Designing an antibody Fv against a Desulfofundulus DUF4351 protein

The target is a DUF4351 domain-containing protein from Desulfofundulus, possibly just one domain of it: MEGKIEARQEVICKYLARRFGVDSASVQEKVPQLTDMDVLDRVLEQLFAANTLEEARNIIWEELSQSSY

The starting Fv, numbered sequentially along each chain: VH: EVKLVESGGGLVKPGGSLKLSCTASGISLNFDTMSWVRQIPEKRLEWVASIDEDGDTDYPDSVKGRFTISRDNVRNILYLQMSSLRSEDTALYYCARGDSAHYWGQGTLVTVSS VL: DIVMTQAAFSNPVTLGTSASISCRSTKSLRLSGTLYLLYWYLQKPGQSPQLLIYQLTNRNSGVPDRFSSSGSGTDFTLRISRVEAEDVGVYYCAQSLESPITFGGGTKLEIK

Folding the sequences together gives this model.
């Protein structure tokens, strides 16, 4: 389970880095806070549809804000 | 193109105050961390302030209580208010963007001398 | 505070050969998995620092692939293959895992 979570987080971070470069570094640093497999799968699917870094950031931030309850 | 330009440096006596500005273009300040980093000639770089996208600020003990970082998101200007200045605050002050500090300005020189 | 340690000078290198610059931290810089919050900067004479490598292994845009970075835990290395004259300057490592953000003292790359 832990290895599968970390693998998904790594794929998301590599995608962000390759697509958006260093400007995505702060978004990548938040990805480890997403630890639910279904959330990570959903985030990855949404990221493929994102056209801008701002859209990608909003995808990640939306999931992070929901963890507050 | 991202561009950061610092200003407001100069000569000031110990105990005095200065306010530095960093004008940003090509990016919005509130979408990532902004920082001030200083460099004494021939010495290491020292982080002195940051403000994140939520507006939360942080400082090292060496300047805490004396320096205040702030920003004007409408004008896209980052500020560093310095007070109770000491000779050891003499340095070239850089504005930097991102947790990785991946954009830097050219710096503005602050000299604190009697 | 996390202390970042670098030697002040590299061994002088011949153009076209490889150079290595070491950096050591007093605490592990691993945030999660393979994500390390370690950074490399180059400051060329008379210029501002420029980011070379972020998060241990990611090259910044425009940085040639002859620059690479590796390491684990507390020991990190920047490797420059086929050193060119434009590579001269001072190389700094830095960490952002914990406040205060701290930089190494810098390593000057010398070419013989």
């Amino acid at each position: 389970m832990e290895g599968k979570i970390e693998a998904r987080q790594e794929v998301i971070c590599k995608y962000l880095a390759r697509r958006f470069g260093v400007d995505s570094a702060s978004v990548q640093e938040k990805v480890p806070q997403l630890t639910d497999m279904d959330v990570l799968d959903r985030v990855l699917e949404q990221l493929f549809a994102a056209n801008t870094l701002e859209e990608a950031r909003n995808i990640i931030w939306e999931e992070l804000s929901q963890s507050s309850y | 193109e991202v561009k950061l330009v610092e200003s407001g440096g100069g000569l000031v006596k110990p105990g005095g105050s200065l306010k530095l500005s960093c004008t940003a273009s090509g990016i919005s300040l509130n979408f990532d961390t902004m920082s001030w980093v200083r460099q004494i000639p021939e010495k290491r770089l020292e982080w002195v302030a940051s403000i994140d996208e939520d507006g939360d600020t942080d400082y090292p003990d060496s300047v805490k209580g004396r320096f205040t970082i702030s920003r004007d998101n409408v004008r896209n200007i980052l500020y560093l208010q310095m007070s109770s200045l000491r000779s050891e605050d003499t340095a070239l002050y850089y504005c930097a963007r991102g947790d990785s500090a991946h954009y830097w300005g050219q710096g503005t020189l602050v000299t604190v001398s009697s | 505070d996390i202390v970042m340690t670098q030697a002040a000078f590299s061994n002088p290198v011949t153009l076209g050969t490889s150079a290595s610059i070491s950096c050591r931290s007093t605490k592990s810089l691993r945030l999660s998995g393979t994500l390390y919050l370690l950074y490399w900067y180059l400051q060329k004479p008379g210029q501002s620092p420029q980011l070379l490598i972020y998060q241990l292994t990611n090259r910044n845009s425009g940085v040639p692939d002859r620059f690479s970075s590796s390491g684990s835990g507390t020991d990190f290395t920047l490797r420059i293959s086929r050193v060119e004259a434009e590579d001269v300057g001072v190389y700094y490592c830095a960490q952002s895992l914990e406040s205060p953000i701290t930089f190494g003292g810098g390593t000057k790359l010398e070419i013989k």

Every structure and outcome here is a computed prediction, untested by experiment.

Consider VH p.Tyr103Met + VL p.Thr34Ser. Does the pair raise, lower or preserve predicted binding?

Result: It raises it, and the variant becomes the incumbent. In CDR-H3, VH Met103 gives up the tyrosine's packing and hydrogen bond with target Asp23, which instead forms a salt bridge with VH Arg97. In CDR-L1, VL Ser34 hydrogen-bonds to target Glu10, which threonine only grazed. VL Arg30 also pairs with target Glu6, while VH Asp32 loses its bond to target Ser26. Better pairing with the target's acids plausibly explains the gain.

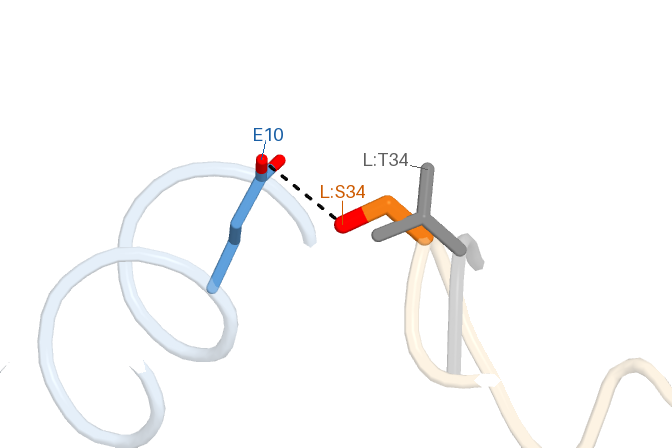
VL p.Thr34Ser beside target Glu10, with the old side chain gray, the new one orange and target residues blue. Each close-up shows one of several predicted models, with close polar atoms joined by dashes; the description keeps to bonds found in a majority of the models.

Does the VH p.Asp99Asn + VL p.Leu31Phe + VL p.Ser32Asn + VL p.Leu37Tyr variant retain less predicted affinity than the incumbent?

Result: Yes, far less. In the incumbent, VL Leu31 and Leu37 rest against target Glu29, and VL Ser32 against target Pro32. Neutralizing VH Asp99 should ease its repulsion with target Glu29, but the aromatic rings may fit poorly there. The variant cannot be placed reliably, so its contacts are unknown.

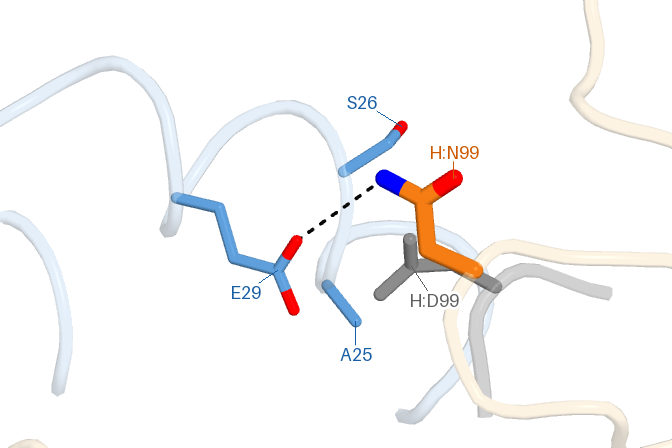
VH p.Asp99Asn with target Ala25, Ser26 and Glu29.

Suppose someone swapped in VL p.Leu31Tyr + VL p.Ser32Asp + VL p.Leu37Arg. Would that be a predicted upgrade?

Result: No, a large downgrade, with no dependable binding geometry. Arginine might seem a natural partner for target Glu29, but this variant also replaces both leucines that lie against it and puts an acid where serine met target Pro32. Any of these could be responsible.

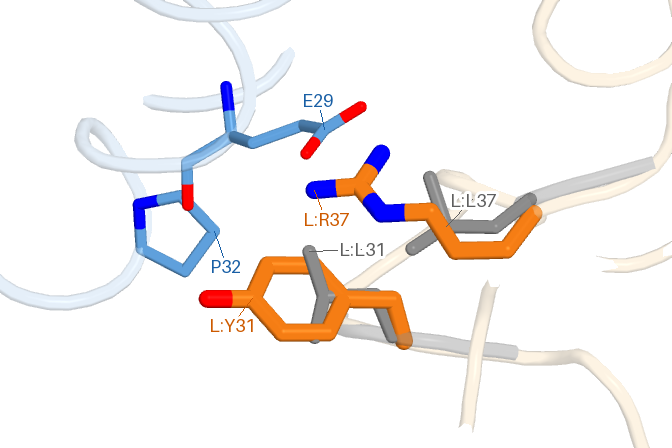
VL p.Leu31Tyr and p.Leu37Arg, overlaid on the incumbent's pose, with target Glu29 and Pro32.

Weaker or stronger in prediction: the binder with VH p.Asp99Glu + VL p.Gly33Pro + VL p.Leu35Ile + VL p.Asn60Tyr?

Result: Much weaker, and its placement is uncertain. The original VL residues only brush the target, though proline could distort CDR-L1. At VH 99, glutamate keeps a negative charge at a position close to target Glu29.

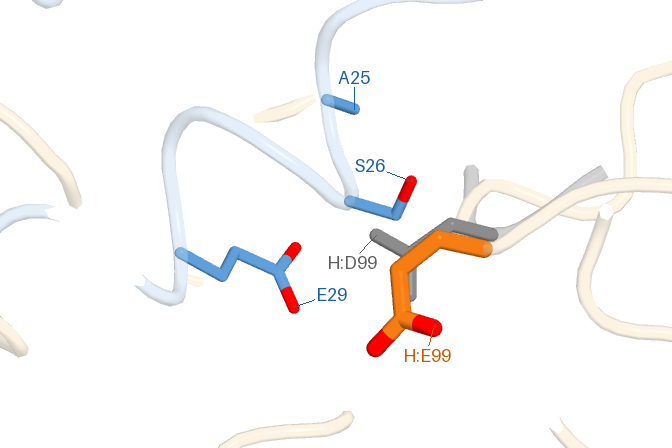
VH p.Asp99Glu with target Ala25, Ser26 and Glu29.

In terms of predicted binding, is VH p.Asp99Glu + VL p.Arg30Lys + VL p.Leu31Arg + VL p.Leu35Val an improvement or a regression?

Result: A severe regression, again without a trustworthy model. The mutations alter the VL Arg30 that pairs with target Glu6, the VL Leu31 beside target Glu29 and the lightly touching VL Leu35. Glutamate at VH 99 is a recurring suspect, but it is never tested alone.

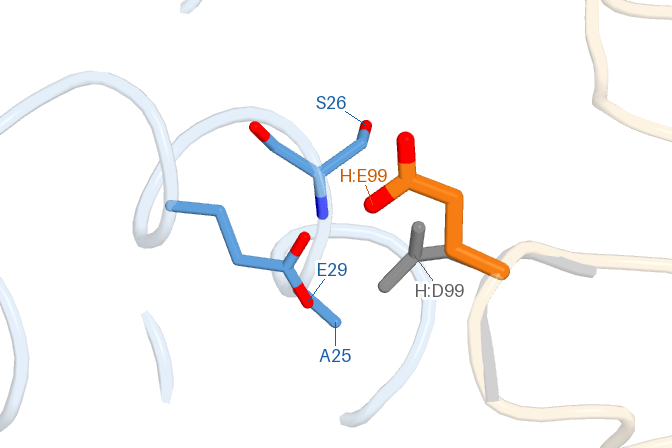
VH p.Asp99Glu, overlaid on the incumbent's pose, with target Ala25, Ser26 and Glu29.

Consider VH p.Asp99Val + VH p.Ser100Ala + VL p.Gly33Ser. Does this raise, lower or preserve modelled binding?

Result: It raises it, and these mutations carry forward. VH Val99 removes the like charge near target Glu29 and sits against target Ala25 as well as Ser26, a helical surface that probably suits a compact nonpolar group. VH Ala100, like the serine, only skims target Val22. VL Ser33 now lies against target Glu6 and VL Ser34 against target Glu10, although the VL Arg30 salt bridge disappears. The credit belongs to the set.

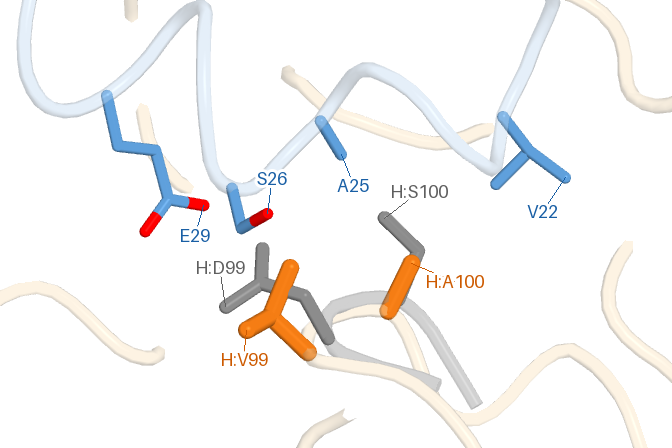
VH p.Asp99Val and p.Ser100Ala with target Val22, Ala25, Ser26 and Glu29.

Does the VH p.His102Tyr + VL p.Asn58Tyr variant retain less predicted affinity than the incumbent?

Result: Yes, it retains less. VH Tyr102 keeps contact with target Val22 and adds Ala25, but lacks histidine's hydrogen bond to target Asp23. VH Val99 loses its hold on target Ala25 and Ser26, perhaps displaced by the larger ring. New contacts, including VL Tyr58 of CDR-L2 on target Ala17, apparently do not compensate.

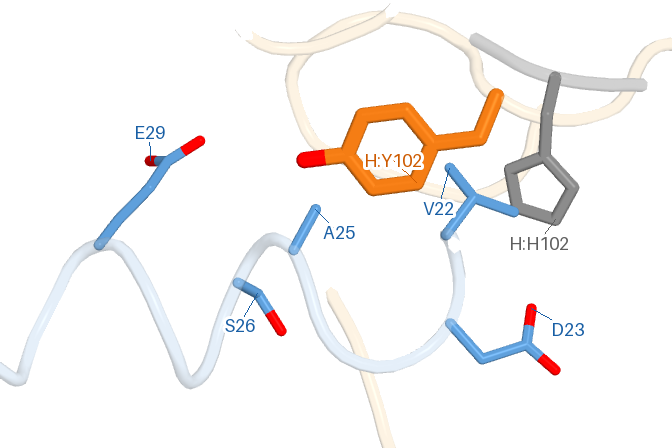
VH p.His102Tyr with target Val22, Asp23, Ala25, Ser26 and Glu29.

Suppose someone swapped in VH p.Glu53Asp + VL p.Leu31Ile + VL p.Tyr39Phe + VL p.Ser96His. Would modelled binding be upgraded?

Result: No, downgraded. In CDR-H2, VH Glu53 forms a salt bridge with target Arg57 and leans on target Trp61. Aspartate does neither, presumably because it is too short. VL Ile31 loosens contact with target Glu29 and Pro32, VL Phe39 lacks the hydroxyl that bonded to target Glu29, and VL His96 in CDR-L3 makes no lasting contact. These losses cannot be weighed separately.

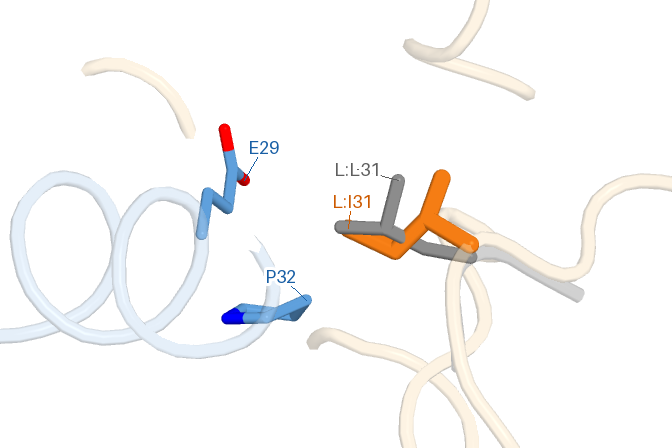
VL p.Leu31Ile with target Glu29 and Pro32.

Weaker or stronger in the model: the binder with VH p.Val99Gln + VL p.Ser32Phe?

Result: Weaker. Both new side chains reach further: VH Gln99 adds a hydrogen bond to target Glu29, and VL Phe32 spreads from target Pro32 to Gln9 and Cys13. However, VL Tyr54 stops packing on target Ala25, and VL Gln55 loses its bond to that residue's backbone. The added bulk may shift how the Fv sits.

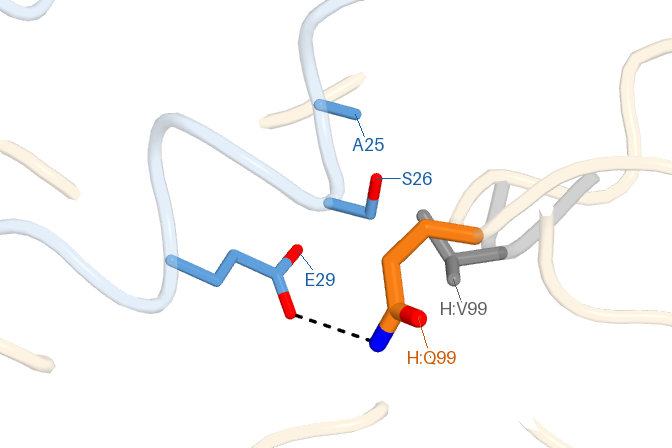
VH p.Val99Gln with target Ala25, Ser26 and Glu29.

For predicted binding, is VL p.Ser33Thr + VL p.Leu35Tyr an improvement or a regression over the incumbent?

Result: A large regression. VL Thr33 adds a hydrogen bond to target Glu6. VL Tyr35 leaves target Pro32, where leucine rested, to lie against target Cys13, Gln28 and Glu29 and bond to Gln28. Losing the proline contact may matter, but the contacts do not explain so steep a fall.

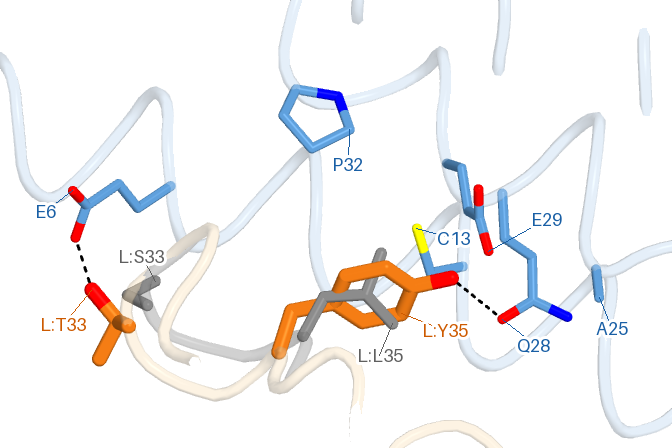
VL p.Leu35Tyr and p.Ser33Thr with target Glu6, Cys13, Ala25, Gln28, Glu29 and Pro32.

Consider VH p.Arg97Tyr + VL p.Ser33Asn + VL p.Leu35Ile + VL p.Tyr54Leu. Does this raise, lower or preserve expected binding?

Result: It lowers it. VH Tyr97 cannot reproduce the salt bridge with target Asp23. At framework position VL 54, leucine still touches target Val22 but loses tyrosine's contact with target Ala25 and its bonds to the backbone of target Gly21 and Val22. These losses likely outweigh VL Asn33 bonding to target Glu6. VL Ile35 stays on target Pro32.

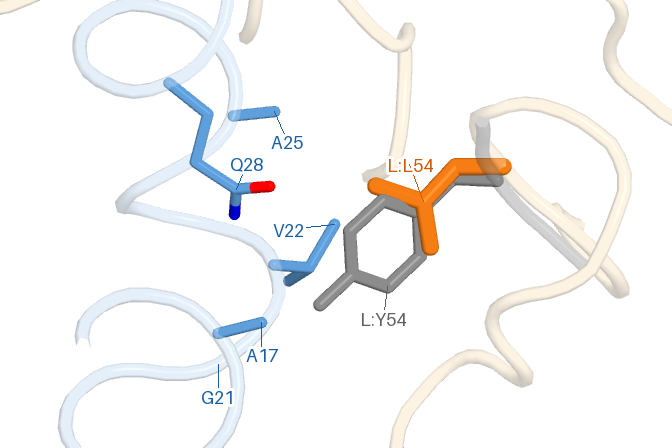
VL p.Tyr54Leu with target Ala17, Gly21, Val22, Ala25 and Gln28.

Does the VL p.Ser32Asp + VL p.Leu35Glu + VL p.Asn58Pro + VL p.Asn60Asp variant retain less computed affinity than the incumbent?

Result: Yes, far less, and no reliable complex emerges. Acids replace VL Ser32 and Leu35, which both rest on target Pro32, and the target's nearby glutamates probably repel them. The CDR-L2 asparagines hardly touch the target, but proline could reshape their loop.

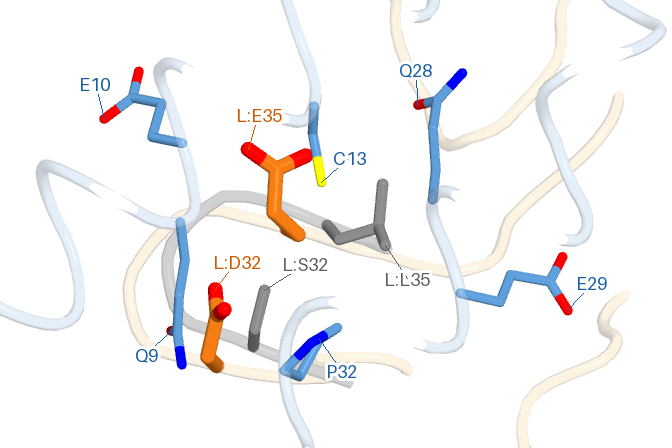
VL p.Leu35Glu and p.Ser32Asp, overlaid on the incumbent's pose, with target Gln9, Glu10, Cys13, Gln28, Glu29 and Pro32.

Suppose someone swapped in VH p.Glu53Ser + VL p.Asn58Ile. Would that be a predicted upgrade?

Result: No, a downgrade. VH Ser53 manages a hydrogen bond to target Arg57 but gives up the salt bridge and the contact with target Trp61. VL Ile58 finds no stable partner, and VL Gln55 loses its bond to the backbone of target Ala25. As with aspartate, the outcome suggests that VH 53 benefits from glutamate's reach and charge together.

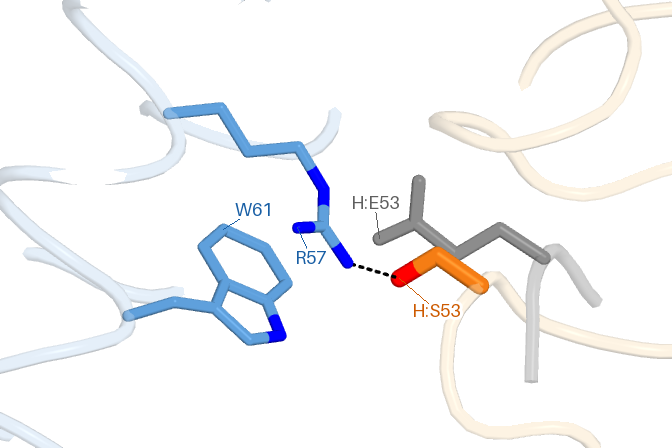
VH p.Glu53Ser with target Arg57 and Trp61.

Weaker or stronger in prediction: the binder with VH p.Asp54Glu + VL p.Leu31Lys + VL p.Leu35Met + VL p.Tyr39Asn?

Result: Stronger, so it takes over as incumbent. VH Glu54 hydrogen-bonds to target Trp61, where the shorter aspartate had no steady contact. Flexible VL Met35 keeps target Pro32 while extending across Gln28 and Glu29. These gains seem to outweigh the costs: VL Lys31 only brushes target Glu29 and Pro32, VL Asn39 drops the bond to target Glu29, and VL Tyr54 loses its bond to the backbone of target Val22.

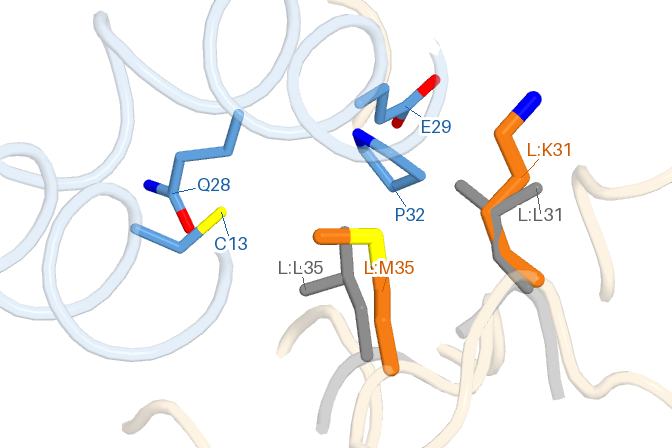
VL p.Leu35Met and p.Leu31Lys with target Cys13, Gln28, Glu29 and Pro32.

In terms of modelled binding, is VH p.Phe31Gln + VH p.Val99Asn + VL p.Met35Gln + VL p.Gln55Thr an improvement or a regression?

Result: A major regression, too uncertain in position to show contacts. Polar amides replace VH Val99 and VL Met35, plausibly spoiling their packing along the target helix from Ala25 to Pro32. VL Gln55, which lies against target Gln28, is shortened too, while VH Phe31 of CDR-H1 had only marginal contact to lose.

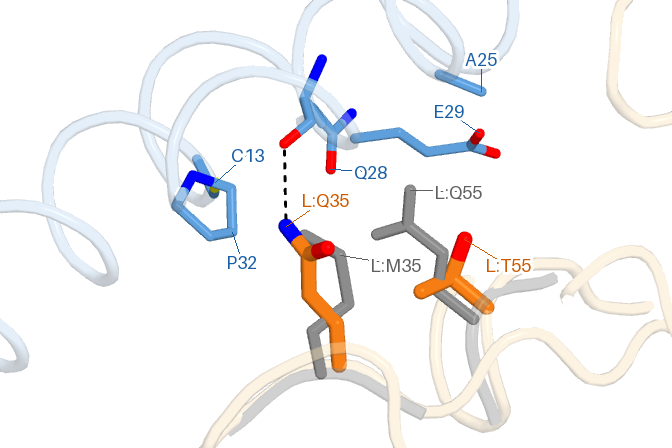
VL p.Met35Gln and p.Gln55Thr with target Cys13, Ala25, Gln28, Glu29 and Pro32.

Consider VH p.Glu54Tyr + VL p.Ser34His. Does the pair raise, lower or preserve predicted binding?

Result: It roughly preserves it, and the incumbent stays. VH Tyr54 trades the hydrogen bond with target Trp61 for packing against it, while VL His34 rests on target Glu10 as serine did. Both positions appear tolerant, unless their effects cancel.

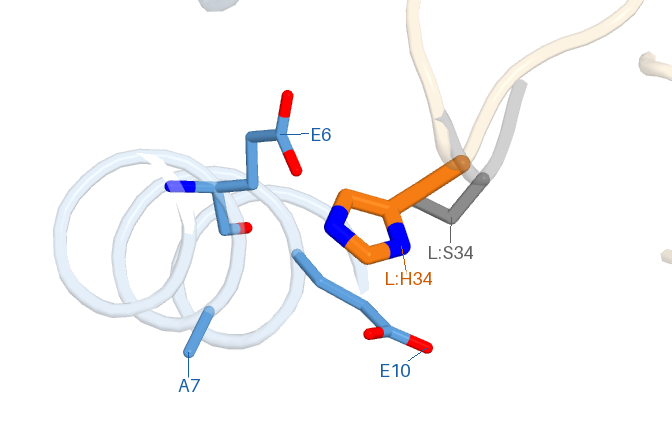
VL p.Ser34His with target Glu6, Ala7 and Glu10.

The best design overall carries VH p.Asp54Glu + p.Asp99Val + p.Ser100Ala + p.Tyr103Met and VL p.Leu31Lys + p.Gly33Ser + p.Thr34Ser + p.Leu35Met + p.Tyr39Asn. It is predicted to bind far better than the start, with moderate confidence in its interface.

Its sequence: VH: EVKLVESGGGLVKPGGSLKLSCTASGISLNFDTMSWVRQIPEKRLEWVASIDEEGDTDYPDSVKGRFTISRDNVRNILYLQMSSLRSEDTALYYCARGVAAHMWGQGTLVTVSS VL: DIVMTQAAFSNPVTLGTSASISCRSTKSLRKSSSMYLLNWYLQKPGQSPQLLIYQLTNRNSGVPDRFSSSGSGTDFTLRISRVEAEDVGVYYCAQSLESPITFGGGTKLEIK

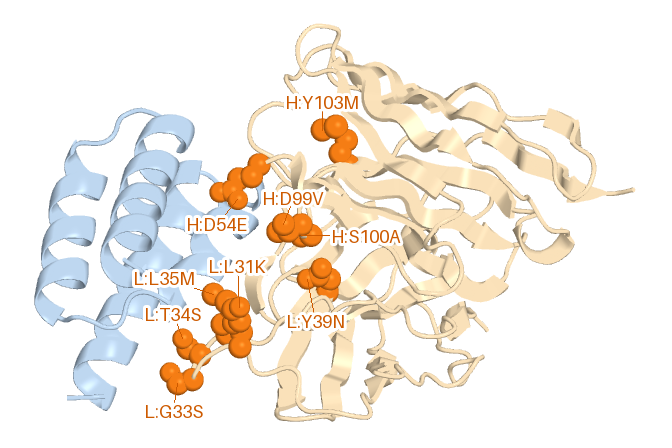
The whole final complex, with the target pale blue, the binder pale orange and side chains that differ from the start as orange spheres.

What does this target want? With the caveat that mutations always come in groups, the predictions favor nonpolar packing along its helical face: compact valine at VH 99 on target Ala25 and Ser26, flexible methionine at VL 35 across target Gln28, Glu29 and Pro32, and leucine at VL 37 on target Glu29. VL Tyr54 covers target Val22 and Ala25, with VL Gln55 on target Gln28.

Around that patch, they favor matched polar partners. Target Asp23 takes VH Arg97 and His102, although VH Asp32 remains a nearby like charge. Target Arg57 takes a full-length glutamate at VH 53, and target Trp61 accepts glutamate or tyrosine at VH 54. Serines at VL 32, 33 and 34 suit target Pro32, Glu6 and Glu10 respectively, with histidine also tolerated at VL 34.

The predictions disfavor acids at VH 99, VL 32 and VL 35, amides at VH 99, and aromatic rings at VH 102 or VL 31, 32 and 35. Extra contacts are a poor guide on this target, since several variants gain them and still lose predicted affinity.